The target is a STAS domain-containing protein.

Target sequence: MSSTTPNAAPNVDRSRDGTCLRVELSGEFEAADVVTAMARARHVAEDCDAEFGVVVDVREFTARGTALAALGEWETFLRMAGATAVVRVGDDDDAVGGADRRASSIEEAERMISQ

Starting binder sequence: SIEELRERAFELAEKLLKKAKEEWDLKAFLIAVGAREIARGEDIEDSEEILEDIIEALEEKDPEFAKEIKEIGKKGSKESLLEVALKVAEYLLN

Folding the sequences together gives this model.
Amino acid sequence: MSSTTPNAAPNVDRSRDGTCLRVELSGEFEAADVVTAMARARHVAEDCDAEFGVVVDVREFTARGTALAALGEWETFLRMAGATAVVRVGDDDDAVGGADRRASSIEEAERMISQ
Amino acid sequence: SIEELRERAFELAEKLLKKAKEEWDLKAFLIAVGAREIARGEDIEDSEEILEDIIEALEEKDPEFAKEIKEIGKKGSKESLLEVALKVAEYLLN
Repeated sequence: MSSTTPNAAPNVDRSRDGTCLRVELSGEFEAADVVTAMARARHVAEDCDAEFGVVVDVREFTARGTALAALGEWETFLRMAGATAVVRVGDDDDAVGGADRRASSIEEAERMISQ
Repeated sequence: SIEELRERAFELAEKLLKKAKEEWDLKAFLIAVGAREIARGEDIEDSEEILEDIIEALEEKDPEFAKEIKEIGKKGSKESLLEVALKVAEYLLN
């Protein structure tokens, strides 16, 4: 492998105690990459038996066009799917709308969801 | 008028967005978001970039309709882009 540009790399895992979905968005996202990330988040969320929160890590994220706008609707989408909280890790301001809660690290975000 | 077209396209895109979220239809979700941005946007170049995303999502569902949408968007006018936004939203709401 070798790339002149970072490709989008959505990663979705559950936290060790199963109370959080960790969504890491890294690279330059196109619209299809957001759809892939959402599909993976849905798949993992279906395995949750209890309430869950979502941590969305955008520290290495860039997007343009429809991908940026789609991410702005992501929080509402996840809440309709049963998420009790969505916390963003990263310093993107108004580029991604709908995020009322922010954290500086994944560990902080998970503490916010647990408390 | 262009403003009536904008208002209608925005309204239908919002309805489609809600439907797509309720149904977990991720391609319709993407198209609805794009149509809404075209309807409320003012920059033609931004809207044309968004149109490319819409066309990619449509090609798997209906290649012939995607061709029609592409032809309308080639005009590059605000009116033609709003017509695209309206048509794709109507298509997916049926």

Every structure and binding outcome here comes from prediction, and none has been measured.

The first candidate carries G34->N, in the binder's second helix. For this edit, predicted binding to the target is higher. Glycine only grazes target T66, whereas asparagine hydrogen-bonds to that loop residue. Nearby packing shifts too: binder F29, L30 and E37 gain contact with target V35, A32 and T66 respectively, while binder K21, F29 and D53 lose it with target T76, F77 and A31. A short amide is a natural partner for threonine and probably helps anchor the loop. The edit is carried forward into the running best.

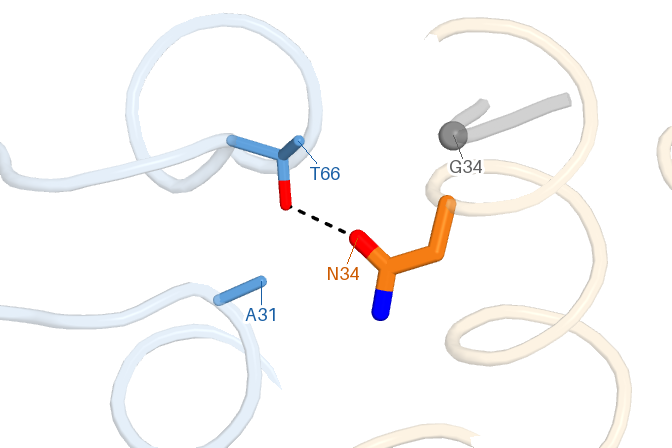
G34->N is shown with target A31 and T66, with the old residue in gray, the new one in orange and the target's residues in blue. In every panel, a dashed line is a polar contact in that particular model; the description keeps to bonds found in a majority of the models.

W24->R, in the loop between the binder's first two helices, is predicted to render it far less potent at binding than the running best. Tryptophan lies against target R42 and F77 and makes a backbone hydrogen bond to R42. Arginine gives these up for target M80, touching it and bonding to its backbone, and binder L26 comes away from target V35. A positive charge near target R42 may push the loop into a poorer position. W24 stays.

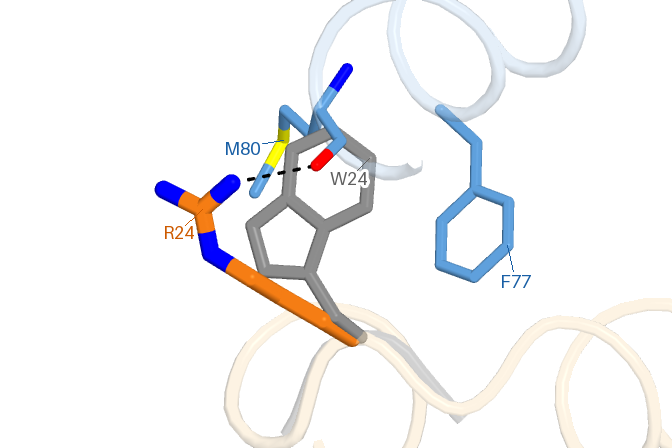
W24->R is shown with target F77 and M80, with the old binder laid onto the new pose.

With the running best as the baseline, E49->D in the third helix leaves predicted affinity about the same. Both acids form a salt bridge with target R64, and both sit near the like charge of target E30. The shorter aspartate stops packing against E30, which suggests that this contact adds little while the charge pairing survives. The edit is not taken up.

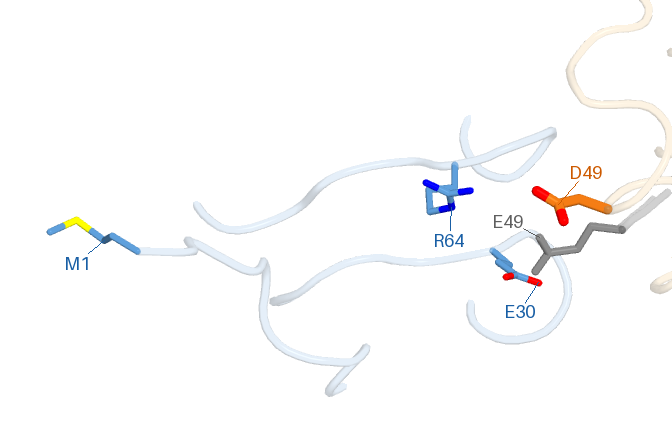
E49->D is shown with target E30 and R64.

For L17->R, in the first helix, computed binding is much lower. Leucine rests against target E73, and arginine keeps that contact and adds a salt bridge. Binder K21 stops packing on E73, although binder K21, W24 and F29 pick up contacts with target T76, M80 and F77 respectively. These contacts do not account for so large a loss. One possibility is that binder K21 and R36 already serve this glutamate, so another positive charge crowds them. L17 is kept.

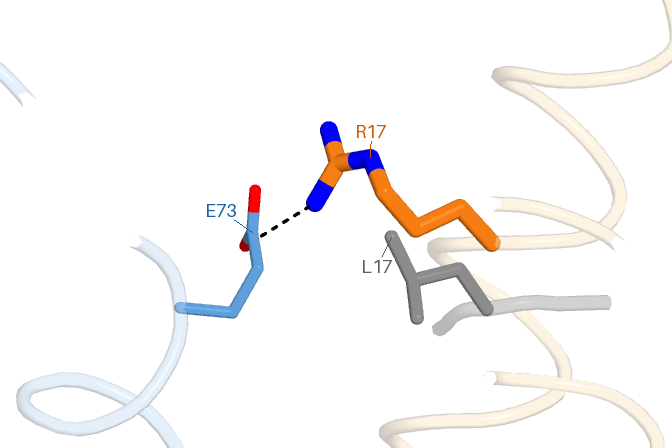
L17->R is shown with target E73.

N34->S is expected to make the binder less potent at binding than the running best. The hydrogen bond to target T66 gives way to a glancing contact, and binder L30 no longer meets target A32. Serine can form hydrogen bonds but, like the original glycine, seems too short to engage the threonine from this spot on the second helix. N34 remains.

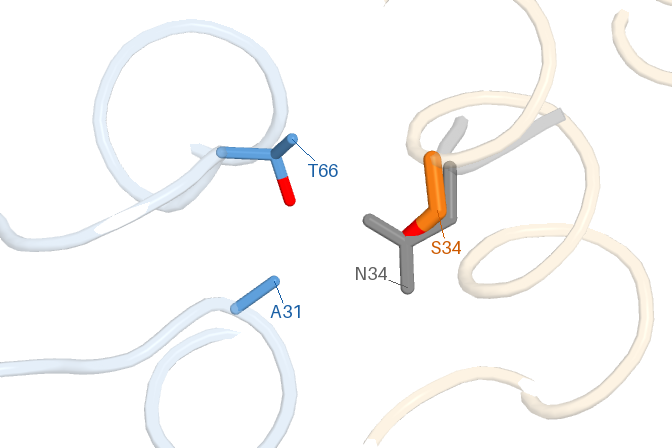
N34->S is shown with target A31 and T66.

Against the running best, D53->E in the third helix raises predicted affinity. Aspartate sits near the like charge of target E30 with no bond to compensate. Glutamate is also near E30, but its extra methylene lets it hydrogen-bond to the backbone of target A31 and A32. These residues begin a helix, where exposed backbone NH groups welcome an acceptor, so the gain plausibly comes from capping that helix. Binder N34 also packs against target T66, while binder F29 loses target A70. The running best now carries G34->N/D53->E.

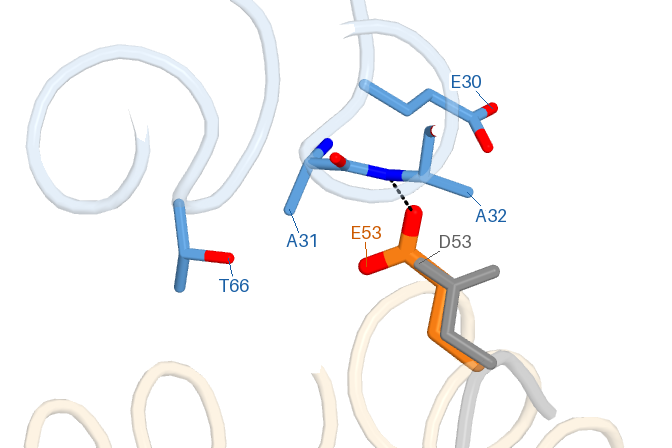
D53->E is shown with target E30, A31, A32 and T66.

For L30->I, in the second helix, modelled binding is lower. Leucine covers target A31, A32 and V35, a nonpolar patch of small side chains, and isoleucine reaches only A32 and V35. Binder L26 also loses target A39, though binder F29 regains target A70 and binder E49 packs against target R64. Branching nearer the backbone probably fits the patch less well, even at the same size. L30 is retained.

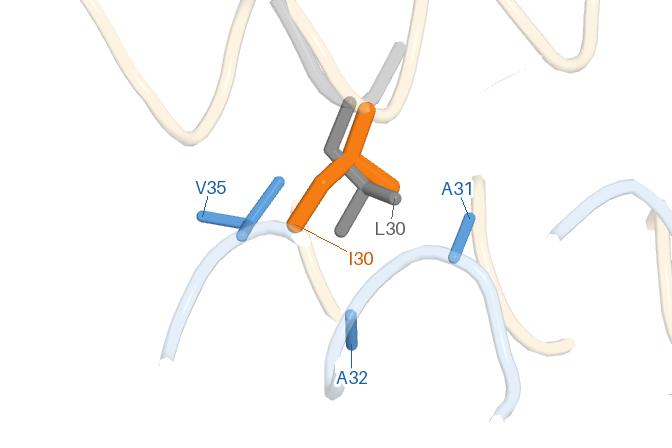
L30->I is shown with target A31, A32 and V35.

R36->G, also in the second helix, is predicted to leave the binder less potent at binding than the running best. Arginine lies along target E73 and forms a salt bridge with it, while glycine makes no lasting contact with the target. The missing charge pair is the simplest explanation, although glycine may also loosen the helix. The candidate is set aside.

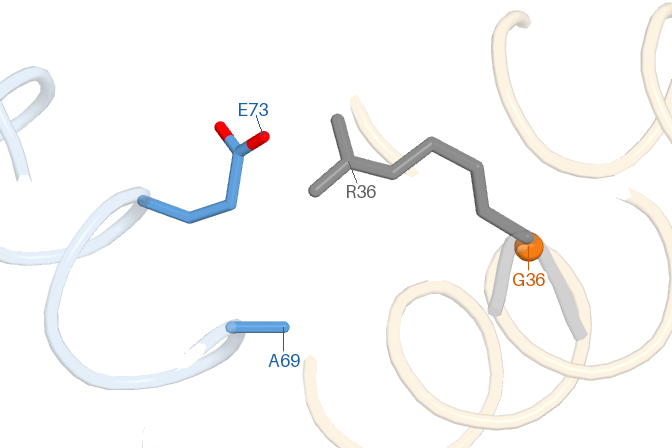
R36->G is shown with target A69 and E73.

Compared with the running best, L26->N near the start of the second helix keeps computed affinity at baseline. Leucine touches target V35 and A39. Asparagine holds on to V35 alone, and binder F29 gains a contact with target W74. Either the A39 contact matters little or the new packing offsets its loss. A polar residue appears to be tolerated here, but the running best keeps L26.

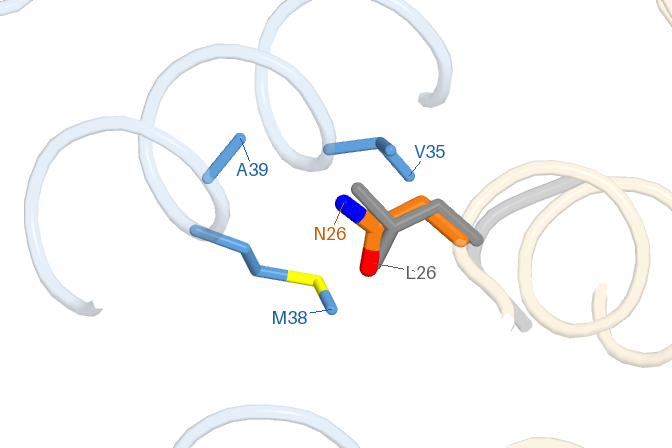
L26->N is shown with target V35, M38 and A39.

For E37->S, farther along the second helix, predicted binding is much lower. Glutamate spans target T66 and A69, where a loop leads into a helix, and serine only brushes T66. No salt bridge to the target is lost, so the glutamate's value may lie in its length and the packing surface it offers. Serine's weaker preference for helices could add to the cost. E37 stays.

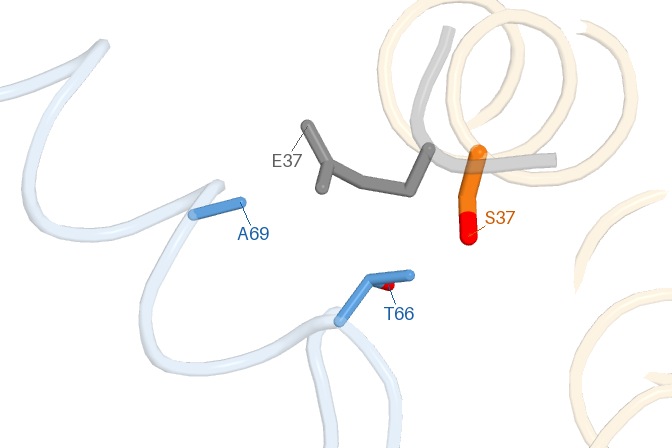
E37->S is shown with target T66 and A69.

W24->G is expected to leave the binder about as potent at binding as the running best. The tryptophan's packing against target R42 and F77 disappears, but glycine makes a backbone hydrogen bond to R42, and binder L26 now leans on that arginine too. The large ring therefore seems dispensable in this loop. Tryptophan and glycine both stay in touch with target R42, which suggests that W24->R suffers from what arginine introduces more than from the missing ring. The edit is not carried forward.

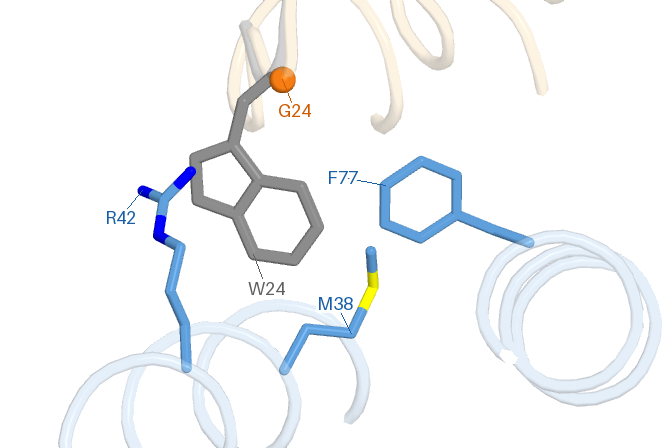
W24->G is shown with target M38, R42 and F77.

With the running best as the baseline, L30->F lowers modelled affinity. Phenylalanine meets the same target residues as leucine, A31, A32 and V35, and the differences appear in the binder's third helix. Binder E49 moves away from target E30 and loses its salt bridge with target R64, and binder E53 loses its bond to the backbone of target A31. The bulkier ring may be wedging these polar partners apart. Leucine again stays.

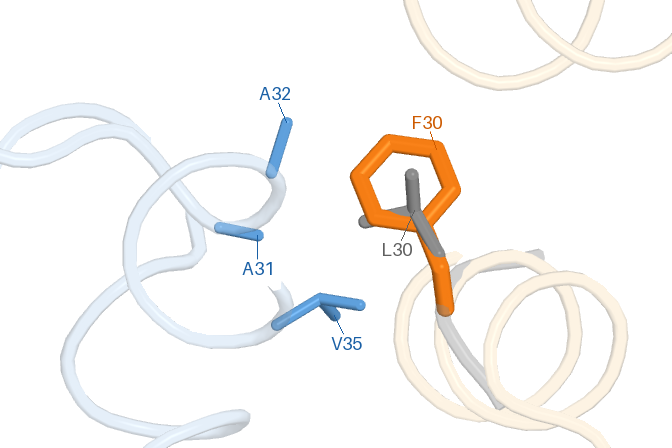
L30->F is shown with target A31, A32 and V35.

For E53->F, computed binding is far lower. The hydrogen bonds to the backbone of target A31 and A32 vanish, and the ring finds no stable contact in their place. Removing the like charge near target E30 does not make up for this, nor does binder F29 regaining target A70. The exposed end of the target helix appears to need an acceptor, which phenylalanine's side chain lacks. E53 is kept.

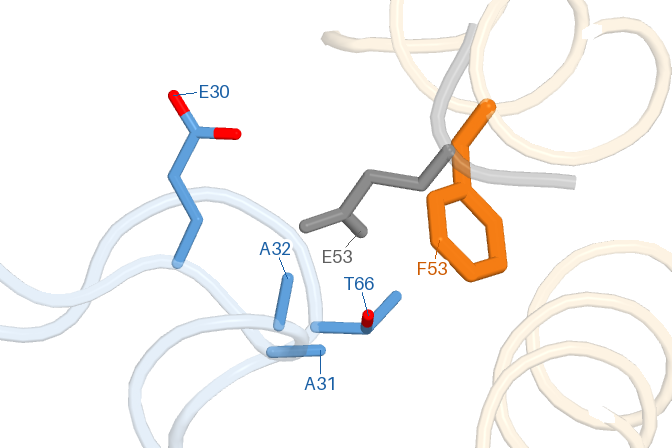
E53->F is shown with target E30, A31, A32 and T66.

E53->Q is predicted to make the binder about equally potent at binding, relative to the running best. Glutamine keeps the bond to the backbone of target A32, packs against that residue and hydrogen-bonds to target E30, replacing a like-charge encounter. It loses the bond to target A31, and binder N34 stops packing on target T66. The even trade suggests that reach and hydrogen bonding matter more here than negative charge. The running best is unchanged.

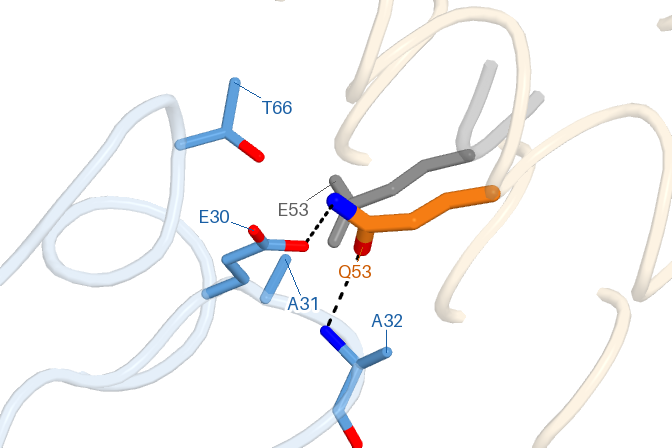
E53->Q is shown with target E30, A31, A32 and T66.

Set against the running best, L26->M lowers predicted affinity. Methionine keeps leucine's contact with target V35 and exchanges target A39 for M38. Losing A39 is unlikely to be the whole cause, since asparagine loses it without penalty. The contacts leave this result unexplained, though a longer, more flexible side chain may cost more to hold in place. L26 remains.

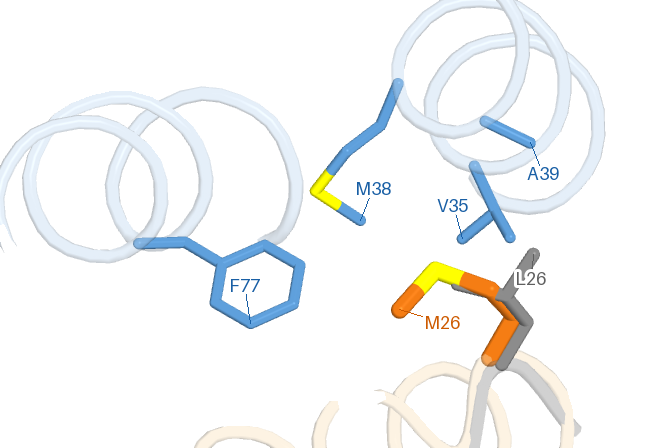
L26->M is shown with target V35, M38, A39 and F77.

For V33->A, in the middle of the second helix, expected binding is much lower. Valine sits against target A69 and A70, whose small side chains let a binder helix approach closely. With alanine, the prediction cannot place the binder reliably, so no new contacts can be described. Valine probably fills a central nonpolar space that a single methyl group cannot. The candidate is dropped.

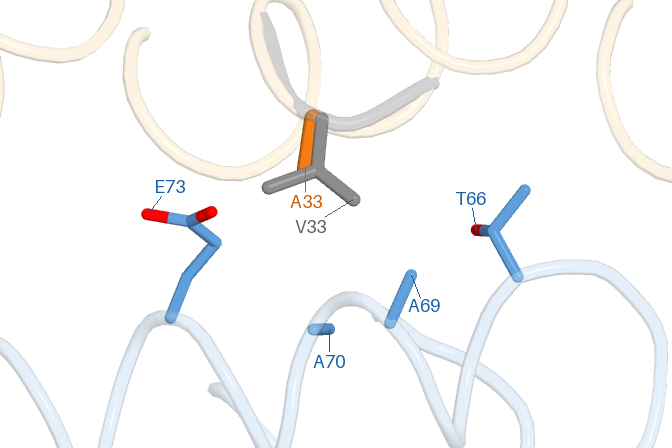
V33->A is shown with target T66, A69, A70 and E73.

D46->S, in the loop before the third helix, is predicted to render the binder less potent at binding than the running best. Aspartate only skims target R64 and G65, and serine skims G65 alone. Such faint contacts explain little. The acid may offer a longer-range attraction to target R64, or help to shape the binder's own loop. D46 is retained.

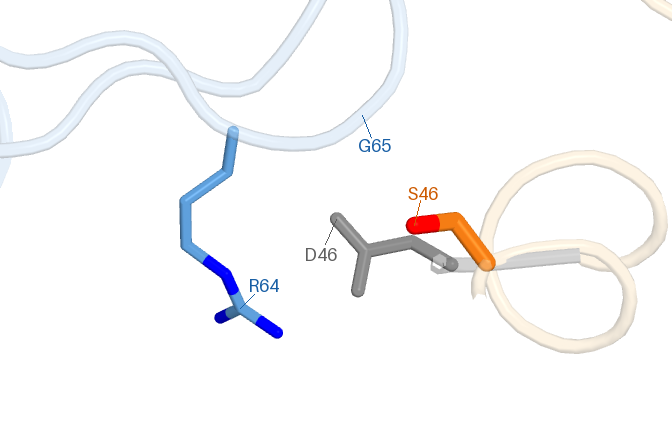
D46->S is shown with target R64 and G65.

With the running best as the baseline, E53->L sharply lowers computed affinity. Glutamate's bonds to the backbone of target A31 and A32 are replaced by a marginal touch on A32. As with phenylalanine, a nonpolar side chain presumably leaves the start of the target helix without a hydrogen-bonding partner. The edit is not adopted.

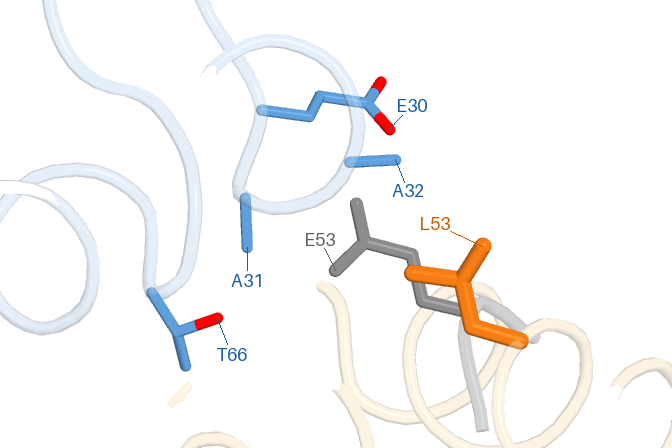
E53->L is shown with target E30, A31, A32 and T66.

The best design overall is G34->N/D53->E. It is predicted to bind far better than the starting design, and its interface is modelled with confidence.

Final binder sequence: SIEELRERAFELAEKLLKKAKEEWDLKAFLIAVNAREIARGEDIEDSEEILEEIIEALEEKDPEFAKEIKEIGKKGSKESLLEVALKVAEYLLN

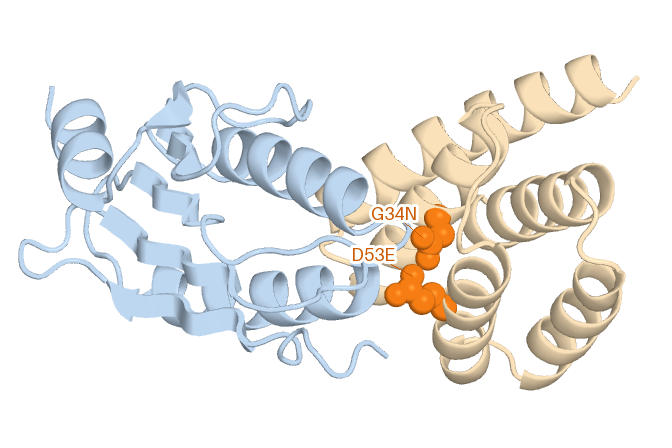
The whole final complex is shown with the target in pale blue, the binder in pale orange and the side chains that differ from the start as orange spheres.

On this target, the predictions favor a closely fitted nonpolar center surrounded by polar side chains long enough to reach their partners. The binder's second helix supplies that center, with V33 against target A69 and A70, and L30 across target A31, A32 and V35. Binder F29 lies alongside on target V35, M38 and E73, although no candidate tests it.

Around the center, the predictions favor asparagine at binder position 34 to bond with target T66, a long side chain such as glutamate at 37 to span target T66 and A69, and arginine at 36 to pair with target E73, as binder K21 also does. Binder position 53 does best with glutamate or glutamine, either of which reaches the backbone where the target helix begins at A31 and A32. There is some freedom at the edges: either acid at binder position 49 pairs with target R64, position 24 accepts glycine and position 26 accepts asparagine, each tried singly and without gain.

The binder changes that the predictions disfavor most are a nonpolar residue at 53, a small side chain at 33 or 37, and arginine at 17 or 24, even where it adds a salt bridge or hydrogen bond. Less severe but still unfavorable are isoleucine or phenylalanine at 30, methionine at 26, glycine at 36, and serine at 34 or 46.